# Reshaping a minibinder against an acyl-CoA thioesterase

The site on this acyl-CoA thioesterase from Actinomycetota mixes oily side chains with charged ones across helices, strands and loops. A binder has to cover the nonpolar patches without stranding polar groups, which lose their contact with water as an interface closes.

Target sequence: MSYPRIEPGRGPFAVTERVRFGDLDAMQHMNNVEFLRYFETARIAYLESLFPEHTPTSRSDFGFIFAECQISYRSPAFYGEEIRTEIVPEKIGNASLRLGFEMRAVGDGRLVAEGHGTLVGYDYSRGASTPLPDALRELLARDVSM

Starting minibinder, 87 residues: GIVLDASKVKSVRLFFDANGNLISAEVEYDGEIITLKASDAEAFSEDVYAISAALYEDDDGNLVFEITFYDDNGDATTVILKSPRRR

Computed backbone of the complex, before any changes:
Amino acid sequence: MSYPRIEPGRGPFAVTERVRFGDLDAMQHMNNVEFLRYFETARIAYLESLFPEHTPTSRSDFGFIFAECQISYRSPAFYGEEIRTEIVPEKIGNASLRLGFEMRAVGDGRLVAEGHGTLVGYDYSRGASTPLPDALRELLARDVSM
Amino acid sequence: GIVLDASKVKSVRLFFDANGNLISAEVEYDGEIITLKASDAEAFSEDVYAISAALYEDDDGNLVFEITFYDDNGDATTVILKSPRRR
């Protein structure tokens, strides 16, 4: 099975990764902060999924700055476990996007970590924040939990 | 740097500048919030954001809590927090 694995089907967008030996701490638990890397993988995959053509888009001055994130550790993860990271938009501002996440062990559904990240729309040609494009805003809004 | 027992870290919150450099962190540790500023933040690349964090045992038996930043050349800068190993 190749990792990370983007999960097809119903429910929130999700990416699954397997805990590797290099991810462990001295207590044989997954290092708590390695989950930040798992979140990075999942949020990049999520934003790319909103461009369904799956080819490189035309060059654009628009991008995202990752301005802030928070992760809360709920339980340890262990070598060989699959961790499923779900991504859900929590708040869509004028120029900002807050993505929530939950990380669960696939084998027993155990909540391992949760948190959020805040991204800011950015115009690289001007070096300044910029409003989210309307098309992107509409796609994100379809994923907001109701 | 500051040496922390990683098992007592309940949450972390990270703040980045527009170039992706980590500029501060808040660590919820043993019931308190500890604020960390990356003392070498100006050494980070302005164009590339990447972060990893690790907890491992060094050769002296300390638990090491690292946050590593990568620039656009792939060069890494690491902020290190250490905790003496508990048996």

All structures and binding effects here are model predictions, and experiments might show something different. The starting design has no reliable bound position. Each variant carries substitutions in the binder and is compared with the parent, the best design up to that point.

## Variant 1

Ile51→Ser is predicted to strengthen binding. A credible complex appears, with Ser51, on the binder's fourth strand, grazing the target's Asn31 and Glu34. A small hydroxyl probably suits these polar neighbours better than a branched hydrocarbon. This variant becomes the parent.

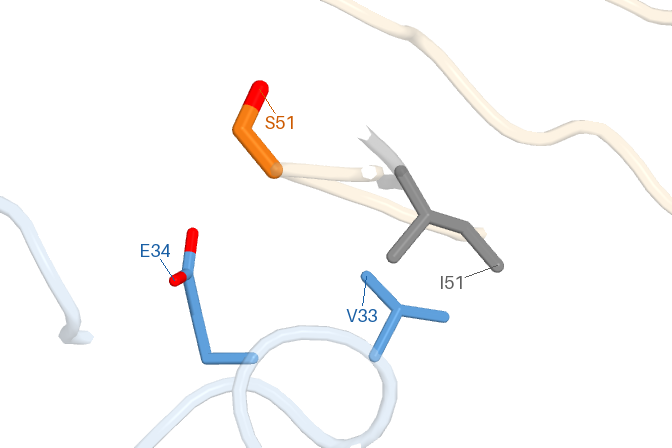
Ile51→Ser near target Val33 and Glu34, with the old side chain gray, the new one orange and target residues blue. In every panel, a dashed line is a polar contact in that particular model; the text goes by what most predictions agree on, which may be fewer bonds.

## Variant 2

With Asp40→Val/Glu42→Val, computed binding goes up. Neither loop position touches the target consistently, before or after, although binder Asn19 gains a hydrogen bond to target Tyr122. The benefit seems indirect, perhaps from removing negative charge near a site with several acidic residues. Both valines are kept.

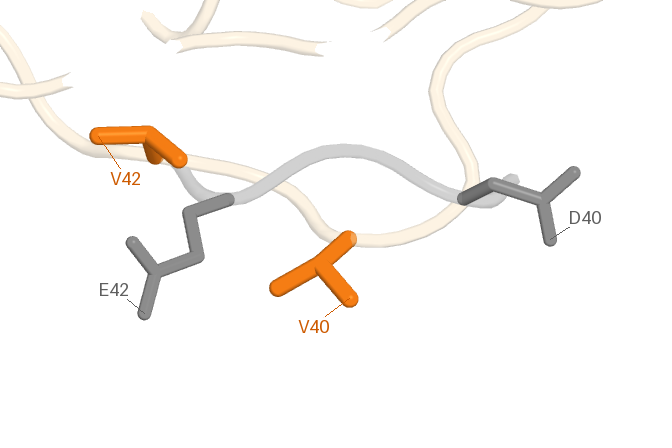
Asp40→Val/Glu42→Val, with no target residue close enough to be drawn.

## Variant 3

Gly20→Val/Ser52→Tyr/Ile67→Leu has a strongly negative predicted effect. In the parent, loop residue Gly20 brushes target Ile65 and Phe66, while strand residues Ser52 and Ile67 lie lightly against target Val33. The variant has no dependable placement. Added bulk at 20 or 52 may crowd the interface, but the three effects cannot be separated.

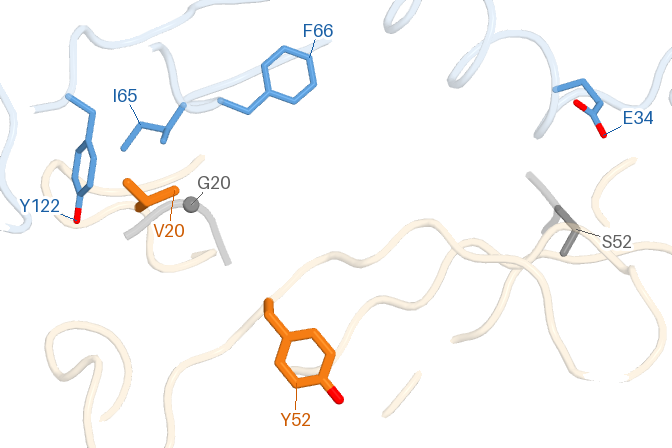
Gly20→Val and Ser52→Tyr with target Glu34, Ile65, Phe66 and Tyr122.

## Variant 4

Glu46→Ala leaves predicted affinity essentially unchanged. The glutamate's hydrogen bond to the backbone of target Phe64 gives way to alanine resting against that residue and bonding through its own backbone to target Phe64 and Arg43. Binder Tyr49 leaves target Arg37. Gains and losses appear to cancel, and the parent stays.

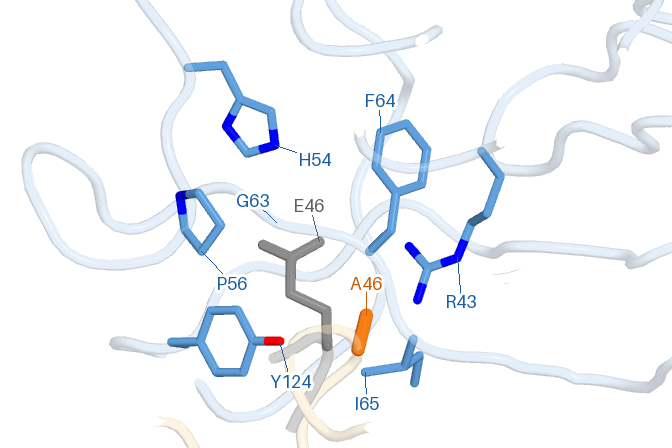
Glu46→Ala among target residues including Arg43, Phe64 and Ile65.

## Variant 5

For Arg13→Lys/Phe16→Val/Ser52→Gln, predicted affinity falls steeply, and no convincing complex remains. On the parent's first strand, Arg13 forms a salt bridge with target Glu68, and Phe16 lies over target Phe66, Ala67 and Glu68. Valine would cover much less of that surface, though the other substitutions may share responsibility.

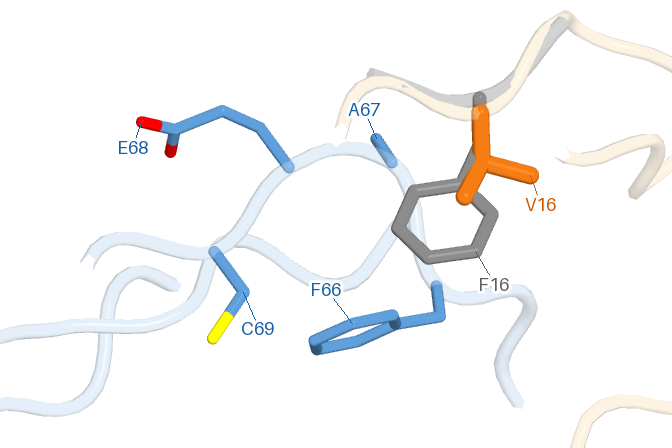
Phe16→Val opposite target Phe66, Ala67, Glu68 and Cys69.

## Variant 6

Leu14→Ala/Ala53→Val is predicted to weaken binding greatly, leaving the binder's position uncertain. The parent's Leu14 pairs its backbone with target Cys69 and sits against it, while Ala53 bonds through its backbone to target Asn31 and touches Val33. Shrinking the leucine could leave a hollow, and enlarging the alanine could spoil a close fit.

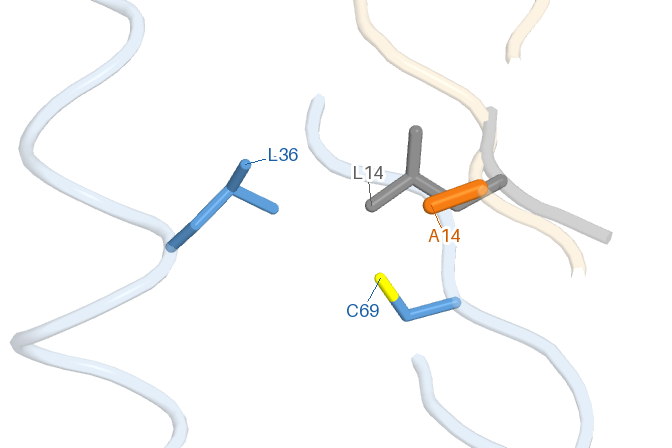
Leu14→Ala beside target Leu36 and Cys69.

## Variant 7

With Leu14→Ala/Phe15→Ile/Glu46→Asp, the modelled interface deteriorates badly and has no trustworthy arrangement. Besides trimming position 14, this removes the binder's aromatic ring from target Glu68 and shortens the acid that reached the backbone of target Phe64. Any of these could contribute.

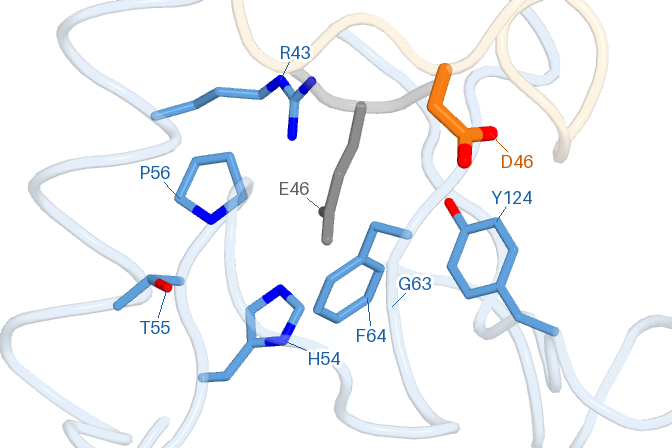
Glu46→Asp, laid onto the parent's pose, near target Arg43, Gly63 and Phe64.

## Variant 8

Computed binding goes down sharply with Arg13→Lys/Gly20→Met/Asp47→Met. Lysine still lies along target Glu68 and Gln70 but loses the salt bridge. Met20 reaches target Ile65 and Tyr124, while position 47 makes no lasting contact either way. Binder Asn19 and Tyr49 also lose their hold on target Tyr122 and Arg37, respectively. Keeping a positive charge at 13 does not guarantee keeping the ion pair.

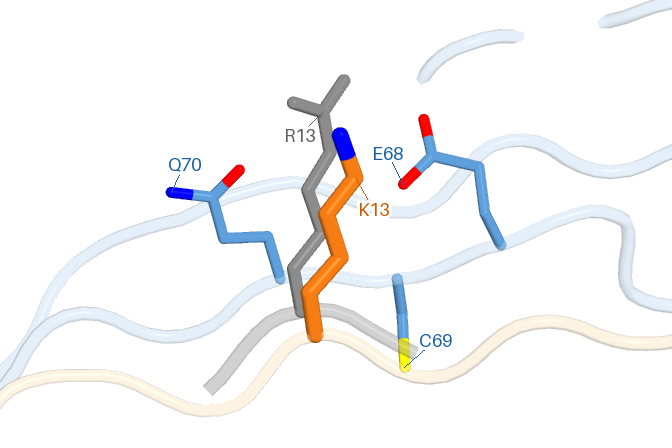
Arg13→Lys facing target Glu68, Cys69 and Gln70.

## Variant 9

The predicted effect of Leu14→Ala/Ala53→Val/Asp72→Ser is strongly negative, again without a reliable complex. This is variant 6 plus a change at a binder loop position that had no stable target contact. Removing that charge does not compensate for the disturbances opposite target Cys69 and Val33.

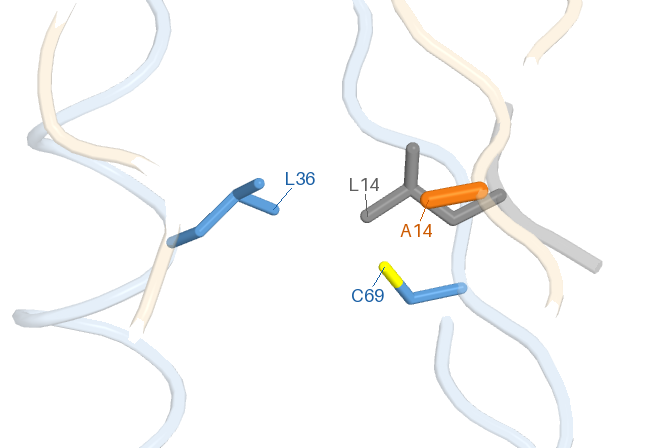
Leu14→Ala with target Leu36 and Cys69.

## Variant 10

Arg13→Ala/Leu14→Ala/Ser51→Leu makes predicted affinity fall a long way, and the binder finds no clear seat. The alanines strip away side chains that met target Glu68, Gln70 and Cys69. Leu51 puts a hydrocarbon back beside target Glu34, plausibly undoing the benefit of variant 1.

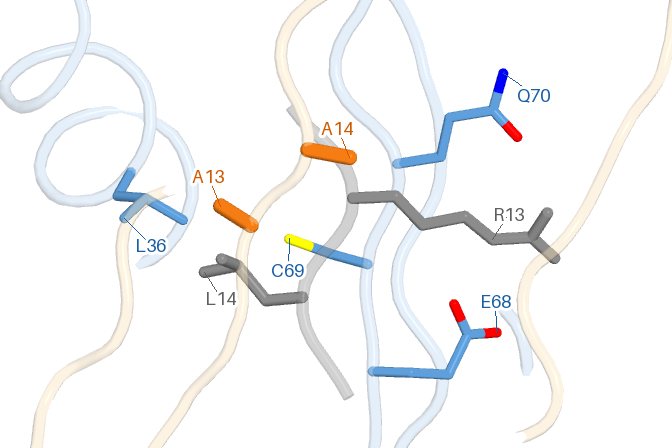
Arg13→Ala and Leu14→Ala across from target Leu36, Glu68, Cys69 and Gln70.

## Variant 11

Lys10→Tyr/Ser11→His/Phe15→Tyr is predicted to weaken binding. Binder position 10 keeps its backbone pairing with target Tyr73, and His11 adds hydrogen bonds to target Ile71 and Ser72, which serine merely touched. However, Tyr15 loses phenylalanine's contact with target Glu68 and only skims Ala67, while binder Asp5 approaches target Asp25. That loss and repulsion may outweigh the new bonds.

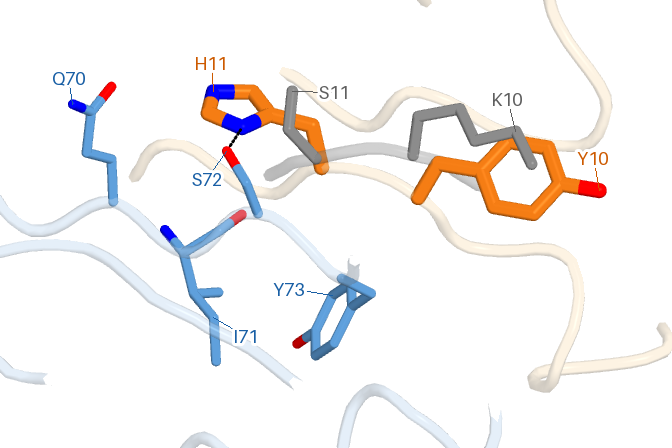
Ser11→His and Lys10→Tyr along target Gln70, Ile71, Ser72 and Tyr73.

## Variant 12

Leu14→Ala/Glu46→Asp sends computed binding far down, with no credible docking. The side chains that met target Cys69 and Phe64 are both shortened. Since position 46 tolerated alanine, and every variant containing Ala14 has lost its placement, suspicion falls on position 14, although that substitution is never tested alone. Variant 2 remains the parent.

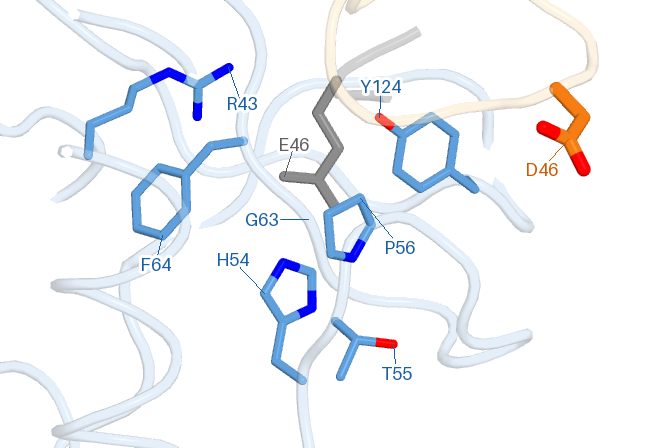
Glu46→Asp, laid onto the parent's pose, beside target Arg43, His54 and Phe64.

## Variant 13

With Phe44→Tyr/Ala50→Arg, the modelled interface improves. The binder shifts, and loop position 44, previously without a lasting contact, settles against target Leu36 and Glu40. Position 50 trades its contacts with those residues for target Gly22. Binder Tyr49 moves from target Arg37 to Arg20, and binder Asn19 releases target Tyr122. The gain may come from the rearrangement as a whole, and this becomes the parent.

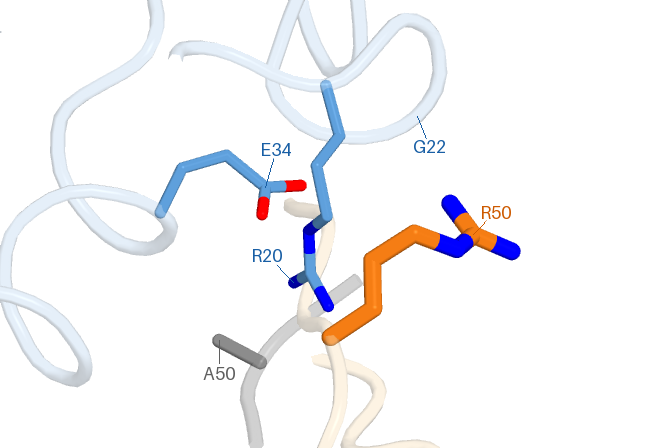
Ala50→Arg, with the old binder laid onto the new pose, near target Arg20, Gly22 and Glu34.

## Variant 14

Predicted affinity rises with Leu14→Ile/Glu46→Ser/Val48→Tyr. Ile14 keeps the backbone pairing with target Cys69, and its side chain now meets target Leu36. In the shifted parent, Glu46 sat near target Glu40; serine replaces that likely repulsion with a hydrogen bond. Tyr48 leans on target Arg37, which valine hardly reached, and binder Phe69 meets target Val33. All three substitutions carry forward.

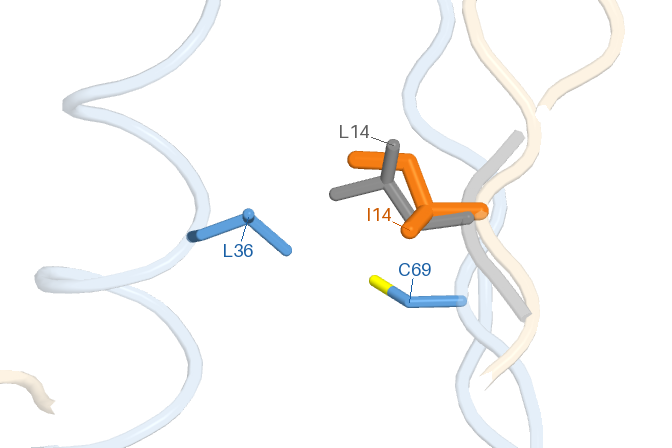
Leu14→Ile next to target Leu36 and Cys69.

## Variant 15

Ile14→Leu makes no appreciable difference to computed binding. Leucine retains the backbone bond to target Cys69 but loses contact with Leu36. Target Glu40 now hydrogen-bonds to binder Tyr44 instead of Ser46. Either large aliphatic side chain seems adequate, suggesting that the previous gain owed more to positions 46 or 48. The parent keeps Ile14.

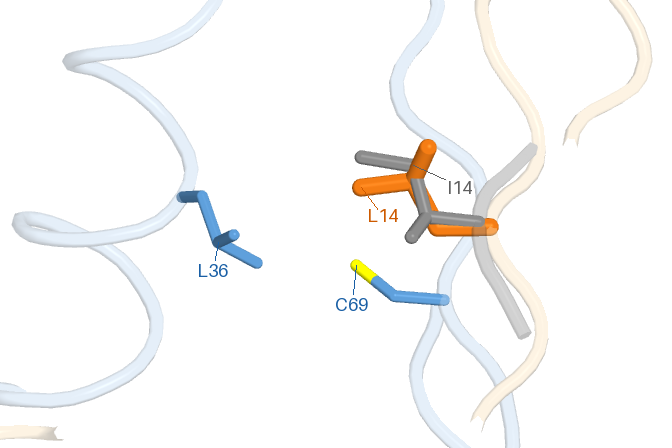
Ile14→Leu against target Leu36 and Cys69.

## Variant 16

Val12→Leu/Tyr48→Val/Tyr49→Glu has a positive predicted effect. Leu12 preserves valine's backbone pairing with target Ile71 and its contact with Tyr73. Glu49 keeps a backbone hydrogen bond to target Arg20 and adds a salt bridge, a plausible source of the gain. Binder Ala6 and Phe65 pick up target Asn32 and Val33, respectively. Meanwhile, Val48 only grazes target Arg37, and binder Ser46 loses its bond to target Glu40. This is the new parent.

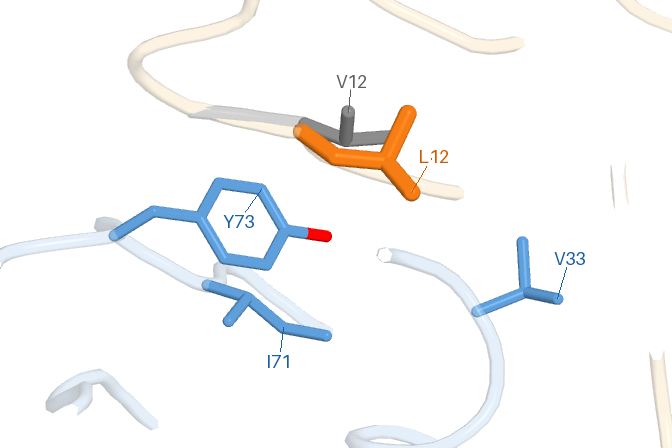
Val12→Leu with target Val33, Ile71 and Tyr73.

## Variant 17

With Ser7→Tyr/Phe16→Met, computed binding goes down. Loop residue Tyr7 lies against target Met27, which serine only brushed, and hydrogen-bonds to target His29. Met16 retains the backbone bond to target Ala67 and the contact with Phe66, and also reaches Glu68. These contacts do not explain the decline, though flexible methionine may fit less well than a rigid ring.

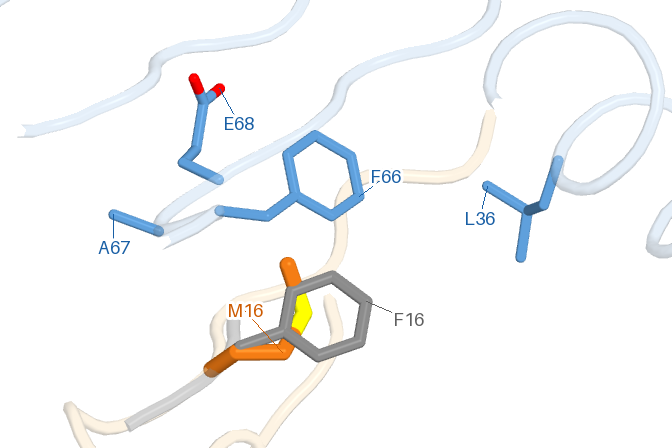
Phe16→Met beside target Leu36, Phe66, Ala67 and Glu68.

## What the predictions favor

Variant 16 is the best design overall, with a confidently modelled interface and predicted binding far above that of the start.

Final sequence: GIVLDASKVKSLRIFFDANGNLISAEVEYDGEIITLKASVAVAYSSDVERSSAALYEDDDGNLVFEITFYDDNGDATTVILKSPRRR

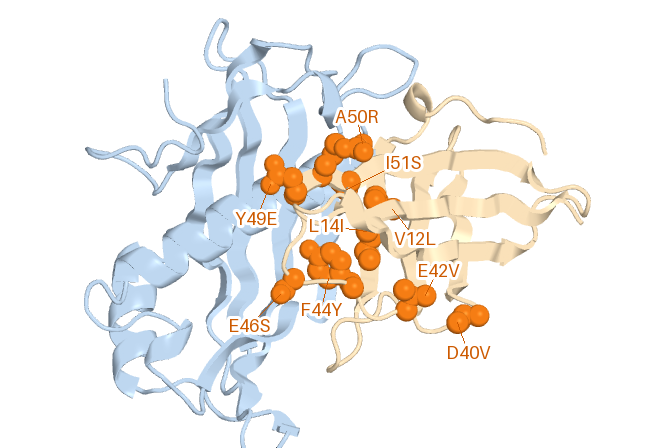
The final complex, with the target pale blue, the binder pale orange and side chains that differ from the start as orange spheres.

The predictions favor a binder that lays its first strand along the target's strand, pairing the backbones of binder residues 10, 12, 14 and 16 with target Tyr73, Ile71, Cys69 and Ala67. The side chains that accompany this best are aliphatic at 12, leucine or isoleucine at 14, and phenylalanine at 15 and 16, with arginine at 13 to pair with target Glu68.

In the second contact area, the predictions favor an acid at binder position 49 facing target Arg20, and a small polar residue at 51, where serine ultimately hydrogen-bonds to target Glu34. Binder Arg50 rests on target Gly22, while nonpolar Ala53, Phe65 and Ile67 gather around target Val33.

The changes to avoid are alanine at binder position 14, loss of the arginine at 13, and added bulk at 20, 52 or 53, all seen only in combinations, along with a large hydrocarbon at 51. Acids close to the target's own acids also look unfavorable, and extra contacts alone do not ensure better predicted binding.